# Tuning a nanobody against an abasic site processing protein

The target is an abasic site processing protein from Actinomycetota, possibly just one domain of it. The binding site spans strand residues, neighboring loops and a helical stretch, and mixes hydrophobic side chains with polar and charged ones.

Target sequence: MFNTRIESADKPMWRAPMEHDRCVIACRWFYESHGSETAVSERTGRQIKQQYVFRIPDEPVMLIGGVRRGSQFSMVTTQANADMKPIHPRMPLIVRQGELDLWLGPDYRALADRSDIPLESKPVH

Starting nanobody: DVQLQASGGGSVQAGGSLRLSCVASQNIDSFVFMGWYRQVPGSQRERVALIIADVLYYAGSVEGRFTISRDNAKNSIYLQMNNLKPEDSAVYYCRALSFRDYWGQGTQVTVSS

Co-folded model of the target and the binder:
């Protein structure tokens, strides 16, 4: 399953899903690889991108915006905010509970800016 | 698809209690988001209580008085409303979300002073 950028919502492949099949999933944290930093995999011994785990401070759960294409889920991404940008240039489109109706309604593109969502991170061995 | 049937509303004196029920037509184990909303005429629906991945959230105006719960075996979610106030009067709607957003038809709660 591939992610889709919020900026691609008007592309032919994504137009219908973005108009009709927006959804969310819940998670407590998410992982992302650093853009350039590397580590050695404990499982394989190979050099890999350094992994980081992310969560919202003091929040046990977050919603991640996505779209369905048939039976498959595609996570929607946005430009990384200041907390995530040192690690990776993209982040999940995080939807706060008070933003759910905005995400599911016609003005969902307002959620392309996730500057106000704090994220904490730590490296994963 | 999934149908949600809300019930349990009625008229009660201030300080009283009501328990709302919402029964789904299908299994609810996979729903990550469930909740209760309310609406008075002329206003937007407002959040009352949510369950998101087993984490409970309440509007400040009902915290300590209302309790949301789910019973997967009965395909149901509930709202126990205690110490009711006239400002709690509204139509209460249940909501459940998985890949699609489902709403119940609503049940009227009227609290008289």
């Amino acid at each position: 399953m591939f992610n889709t950028r919020i900026e691609s919502a008007d592309k032919p492949m994504w137009r219908a899903p973005m108009e009709h099949d927006r959804c969310v999933i819940a998670c407590r944290w998410f992982y992302e690889s650093h853009g350039s930093e590397t580590a050695v995999s404990e499982r394989t011994g190979r050099q890999i991108k350094q992994q980081y785990v992310f969560r919202i401070p003091d929040e046990p759960v977050m919603l991640i915006g996505g779209v369905r294409r048939g039976s498959q889920f595609s996570m929607v991404t946005t430009q990384a905010n200041a907390d995530m940008k040192p690690i990776h240039p993209r982040m999940p489109l995080i939807v706060r509970q008070g933003e759910l109706d905005l995400w599911l309604g016609p003005d969902y593109r307002a959620l392309a800016d996730r500057s106000d969502i704090p994220l904490e991170s730590k490296p994963v061995h | 698809d999934v149908q949600l049937q809300a019930s349990g509303g009625g008229s009660v004196q201030a300080g009283g209690s009501l328990r709302l029920s919402c029964v789904a037509s299908q299994n609810i184990d996979s729903f990550v988001f469930m909740g209760w909303y309310r609406q008075v005429p002329g206003s937007q629906r407002e959040r009352v209580a949510l369950i998101i991945a087993d984490v409970l959230y309440y509007a400040g105006s009902v915290e300590g008085r209302f309790t949301i719960s789910r019973d997967n075996a009965k395909n149901s979610i509930y709202l126990q409303m205690n110490n009711l106030k006239p400002e709690d009067s509204a139509v209460y709607y249940c909501r459940a979300l998985s890949f699609r957003d489902y709403w119940g038809q609503g049940t009227q709660v009227t609290v008289s002073s």

Residues are numbered sequentially along each chain, not by an antibody scheme. All structures and binding effects here are computed, not measured. Each round makes one mutation in the binder and compares the result with the best design so far, called the reference.

## Round 1: I28V

The binder carrying I28V is predicted to match the reference in binding the target. This CDR1 position makes no steady target contact as isoleucine or valine, so trimming a carbon probably matters little. The starting design remains the reference.

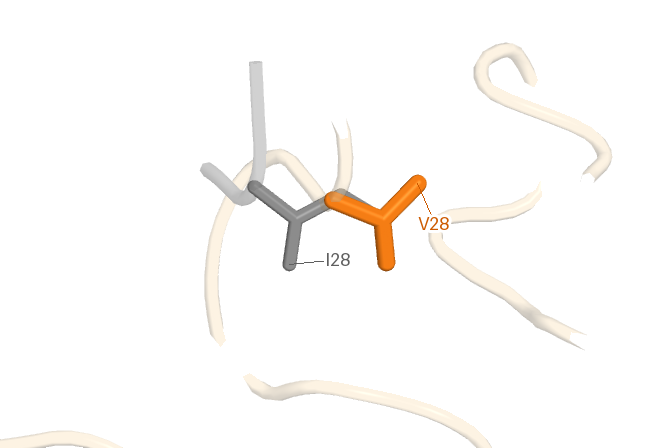
Binder I28V, with no target residue close enough to draw; close-ups show the old side chain in gray, the new one in orange and target residues in blue. The close-ups each come from a single predicted structure, whose polar contacts are dashed; the text goes by what most predictions agree on, which may be fewer bonds.

## Round 2: Y57N

Looking at Y57N, the predicted binding verdict is strongly unfavorable. In the reference, this CDR2 tyrosine rests against target V61 and Q97. The asparagine variant has no reliable pose, so its contacts cannot be read, but a short amide plausibly cannot cover the surface that the ring does. Y57 stays.

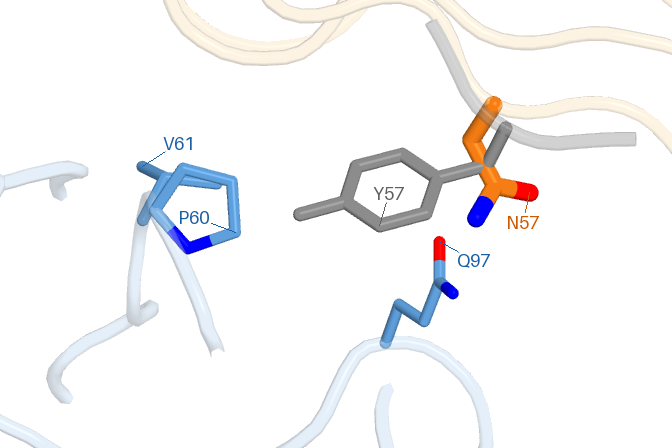
Binder Y57N with target P60, V61 and Q97.

## Round 3: V55R

When V55R is modeled, the complex is destabilized. The CDR2 valine sits against the target's hydrophobic loop residues P60 and V61, whereas the arginine variant cannot be placed with confidence. A long, charged side chain may be hard to fit there, especially with target R28 nearby. V55 is kept.

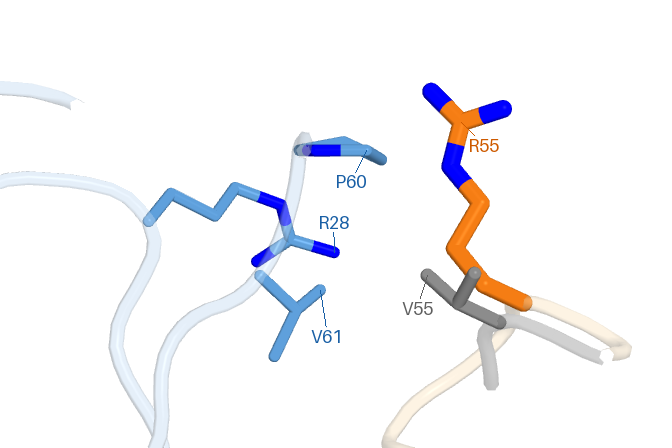
Binder V55R with target R28, P60 and V61.

## Round 4: R95S

The R95S binder is predicted to fall far short of the reference. R95, in CDR3, forms a salt bridge with target D101 and leans on target L100. Serine has neither the charge nor the reach for this, which likely explains why no dependable pose emerges. R95 is retained.

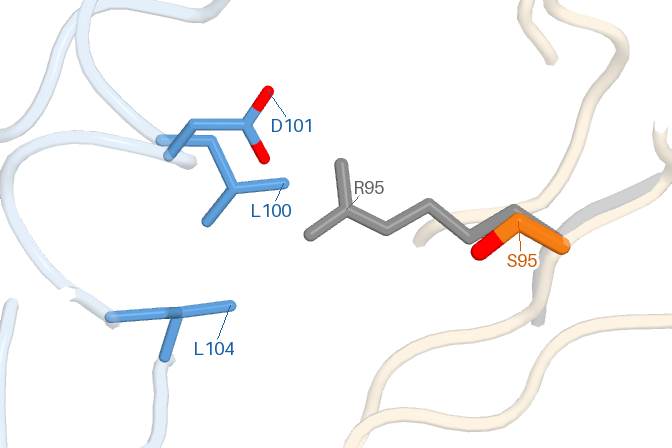
Binder R95S, overlaid on the earlier design's pose, with target L100, D101 and L104.

## Round 5: I52L

For I52L, the computed verdict is unfavorable. The CDR2 isoleucine nestles against target V61 and Q97, and the leucine variant's placement is uncertain. Both side chains are hydrophobic and equal in size, so the position of the branch may be what matters. The reference keeps I52.

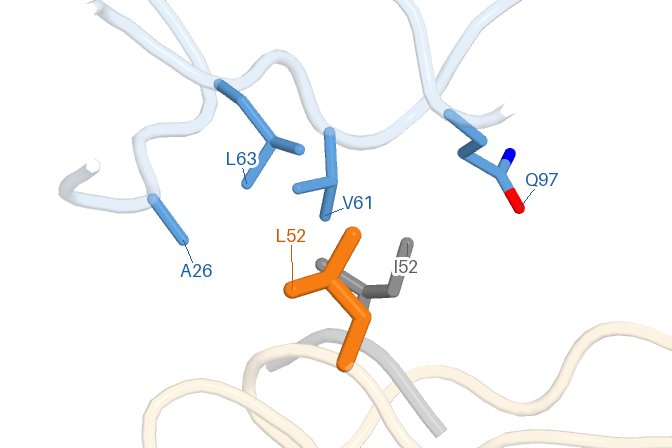
Binder I52L with target A26, V61, L63 and Q97.

## Round 6: Y57S

Modeling Y57S gives a less stable complex, again without a trustworthy pose. Serine keeps a hydroxyl but drops the ring that meets target V61 and Q97. As with asparagine, the likely cost is lost packing, although this does not explain why the smaller serine suffers less. The mutation is discarded.

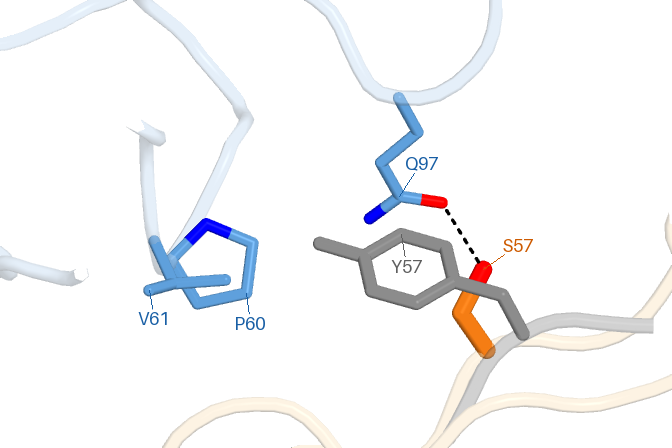
Binder Y57S with target P60, V61 and Q97.

## Round 7: V55W

With V55W, the binder is expected to bind far more poorly than the reference. Valine's contacts with target P60 and V61 give way to an uncertain pose. Tryptophan is largely hydrophobic and arginine is charged, yet both are large, which suggests that space is limited at this CDR2 position. V55 stays.

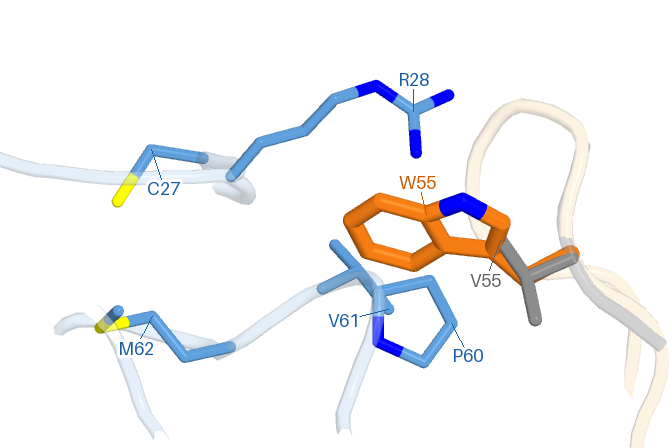
Binder V55W, overlaid on the earlier design's pose, with target C27, R28, P60, V61 and M62.

## Round 8: D101L

Looking at binder D101L, the predicted verdict is favorable. The CDR3 aspartate touches only target L104, while leucine lies against target L100, D101 and L104 on the helix. The gain could come from added hydrophobic packing, or from removing a negative charge near the target's own D101.

Elsewhere, binder V32 picks up target V24, while binder Y57 loses target Q97 and binder R95 loses target L100. The D101L design becomes the reference.

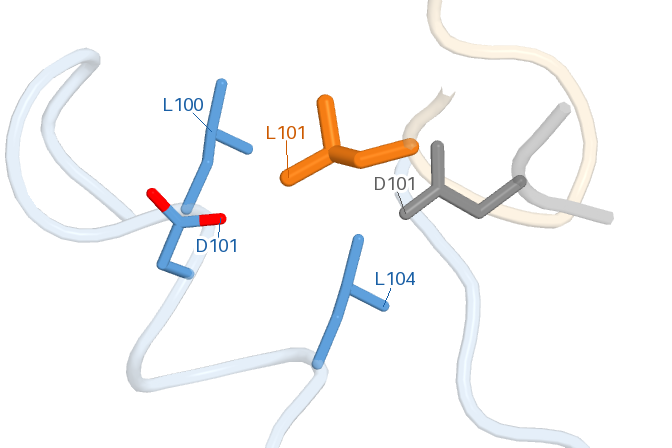
Binder D101L with target L100, D101 and L104.

## Round 9: F99Q

When F99Q is modeled, the stability of the complex is essentially unchanged. The CDR3 phenylalanine lies against target R68. Glutamine keeps that contact and adds a hydrogen bond to the arginine, so the polar interaction may simply offset the loss of the ring. F99 is kept.

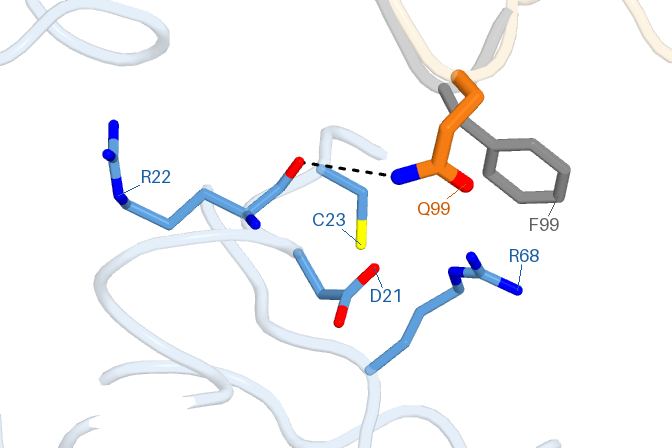
Binder F99Q with target D21, R22, C23 and R68.

## Round 10: V32F

The binder carrying V32F is predicted to underperform the reference. The CDR1 valine touches target V24, and phenylalanine reaches target A26 as well. However, binder I52 and Y57 both lose target V61, even as binder V55 gains it. The ring may be shifting CDR2 out of its preferred seat. V32 stays.

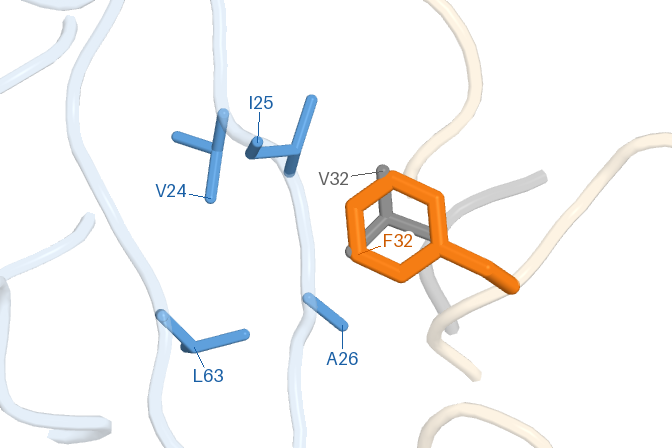
Binder V32F with target V24, I25, A26 and L63.

## Round 11: A53M

For A53M, the computed verdict is favorable. In the current reference, this CDR2 alanine has no steady target contact. Methionine extends across target A26, C27, R28 and V61, suggesting that its flexible, nonpolar chain fills unused space between strand and loop. Binder V55 gains contact with target V61 as binder Y57 loses it. A53M joins D101L in the reference.

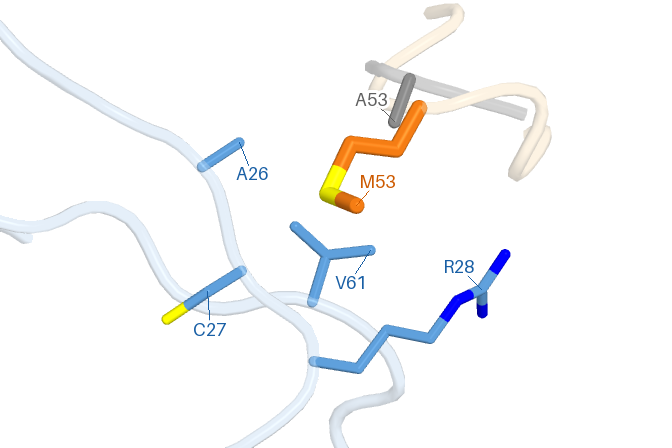
Binder A53M with target A26, C27, R28 and V61.

## Round 12: V55T

Modeling V55T leaves the complex about as stable as before. Threonine preserves valine's contacts with target P60 and V61 and adds a hydrogen bond to target R28, with no clear net benefit. Its shape is close to valine's, which fits the idea that this position needs a compact side chain. V55 is retained.

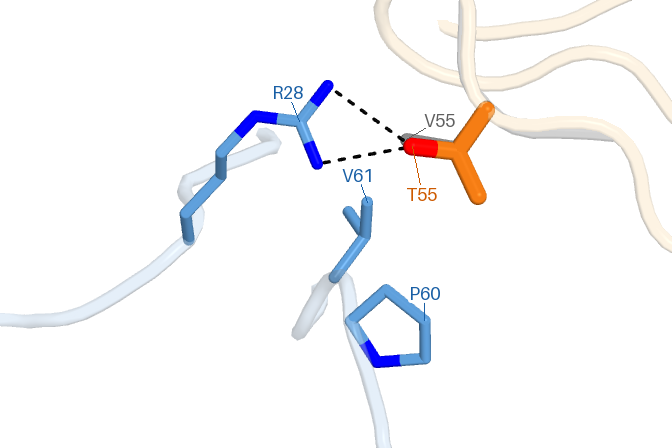
Binder V55T with target R28, P60 and V61.

## Round 13: L97H

The L97H binder is predicted to outperform the reference. The CDR3 leucine touches target V24 and L100. Histidine instead lies along target C23 and V24 and forms a hydrogen bond to the V24 backbone, apparently satisfying a polar group on the strand that leucine cannot.

Other contacts may contribute: binder V32 gains target I25, binder F33 gains target V24, and framework Y37 hydrogen-bonds to target D101. L97H is carried forward with A53M and D101L.

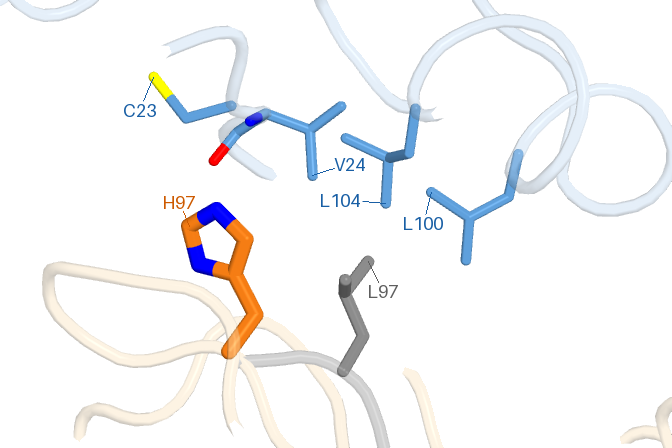
Binder L97H with target C23, V24, L100 and L104.

## Round 14: F33L

Looking at F33L, the predicted verdict is unfavorable. The CDR1 phenylalanine bridges the target's strand and helix, touching V24, L100 and L104, whereas leucine reaches only L100. Binder V32 also slips from target V24 to A26, and binder L101 loses target L104. The broad ring seems to hold this hydrophobic cluster together. F33 stays.

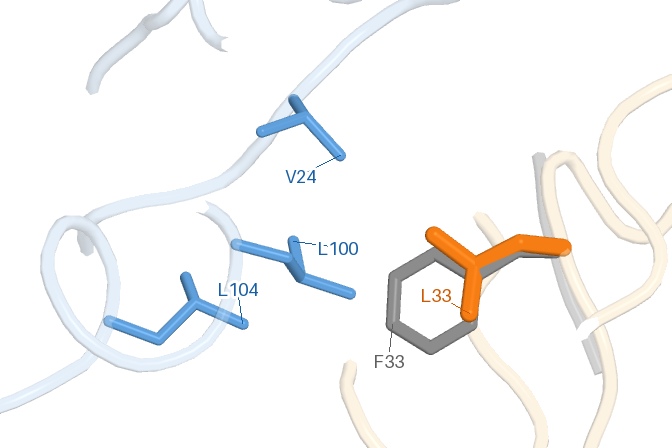
Binder F33L with target V24, L100 and L104.

## Round 15: H97W

When H97W is modeled, the complex is strongly destabilized. Tryptophan keeps the contacts with target C23 and V24 and extends to target R22 and L104, but the hydrogen bond to the V24 backbone disappears. Binder L101 also loses target L104. The double ring is probably too bulky to sit as histidine does, so H97 is kept.

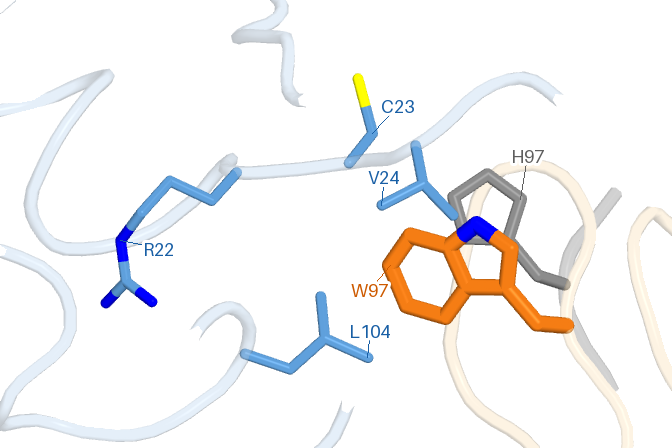
Binder H97W with target R22, C23, V24 and L104.

## Round 16: H97Y

With H97Y, the binder is expected to bind less well than the reference. Tyrosine retains histidine's contacts and its hydrogen bond to the target V24 backbone, and adds target L104. Yet binder V32 and F33 both lose target V24 and binder R100 loses target R68, while binder F99 gains target C23 and I25.

The hydrogen bond alone is apparently not enough; the ring may also need to be small enough to leave its neighbors in place. H97 stays.

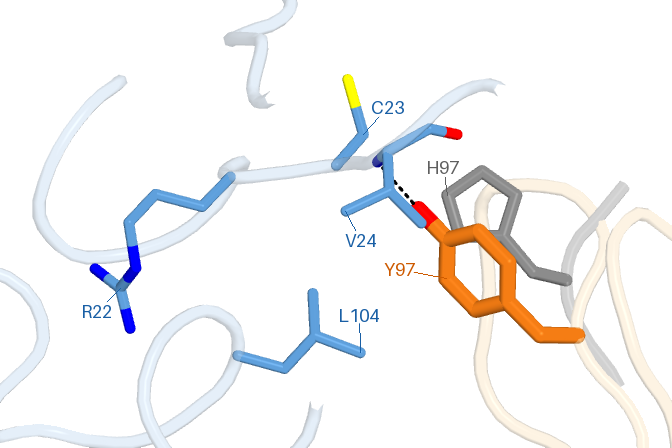
Binder H97Y with target R22, C23, V24 and L104.

## Round 17: L101Q

For L101Q, the computed verdict is neutral. In this reference the CDR3 leucine rests on target L104, which glutamine only grazes. Elsewhere, binder V32 gains target A26, binder F99 gains target F73, and binder I52 loses target Q97. Since a polar, uncharged residue does about as well, the benefit of D101L may owe more to removing the charge than to hydrophobic packing. L101 is retained.

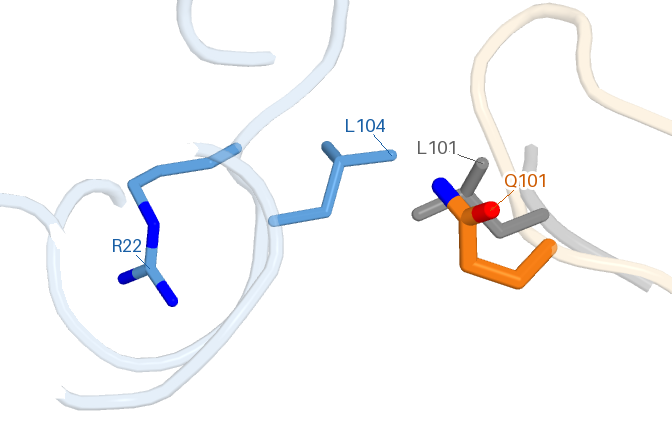
Binder L101Q with target R22 and L104.

## Round 18: Y57Q

Modeling Y57Q gives a less stable complex. Tyrosine here touches target V61 and Q97, while glutamine holds only Q97. Framework R47 also trades its hydrogen bond to target Q97 for a salt bridge with target D101. Together with asparagine and serine, this suggests that smaller polar side chains cannot replace the ring's packing. Y57 stays.

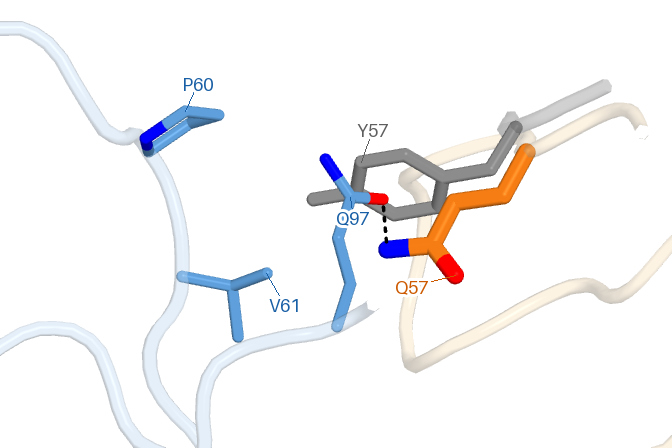
Binder Y57Q with target P60, V61 and Q97.

## The resulting design

The best design carries A53M, L97H and D101L. It is predicted to bind far better than the starting nanobody, and its interface is modeled with confidence.

Final nanobody: DVQLQASGGGSVQAGGSLRLSCVASQNIDSFVFMGWYRQVPGSQRERVALIIMDVLYYAGSVEGRFTISRDNAKNSIYLQMNNLKPEDSAVYYCRAHSFRLYWGQGTQVTVSS

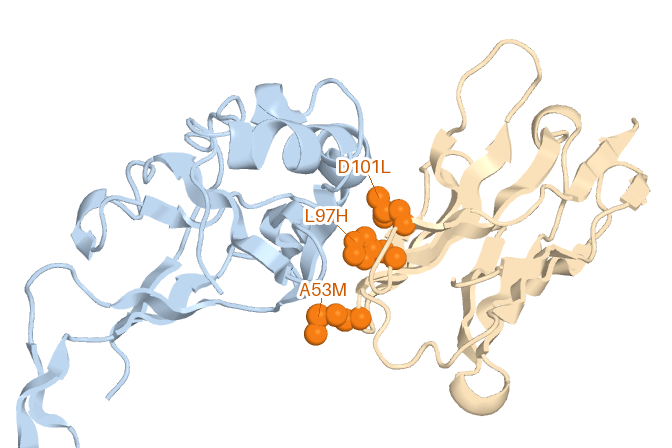
The whole final complex, with the target in pale blue, the binder in pale orange and the side chains that differ from the start as orange spheres.

## What this target wants from a binder

Along the target's strand, the predictions favor a small ring that can hydrogen-bond: binder H97, which meets the backbone of target V24. They also favor a compact V32 beside it and an aromatic F33 spanning target V24, L100 and L104.

Around the target's V61 loop, they favor a beta-branched I52, an aromatic Y57, a compact valine or threonine at binder position 55, and a long, flexible M53 reaching to target A26 and C27.

On the helix, they favor binder R95 paired with target D101, and an uncharged leucine or glutamine at binder position 101. Framework Y37 and R47 add modeled hydrogen bonds to target D101 and Q97, respectively, and binder D54 pairs with target R28, though none of these binder residues is tested by mutation. Binder positions 28 and 99 tolerate the substitutions tried.

The predictions argue against bulky side chains at binder positions 32, 55 and 97, leucine at 33 or 52, smaller polar residues at 57, serine at 95 and aspartate at 101. Throughout, an added contact or hydrogen bond is no guarantee of better predicted binding, particularly when it disturbs the packing around it.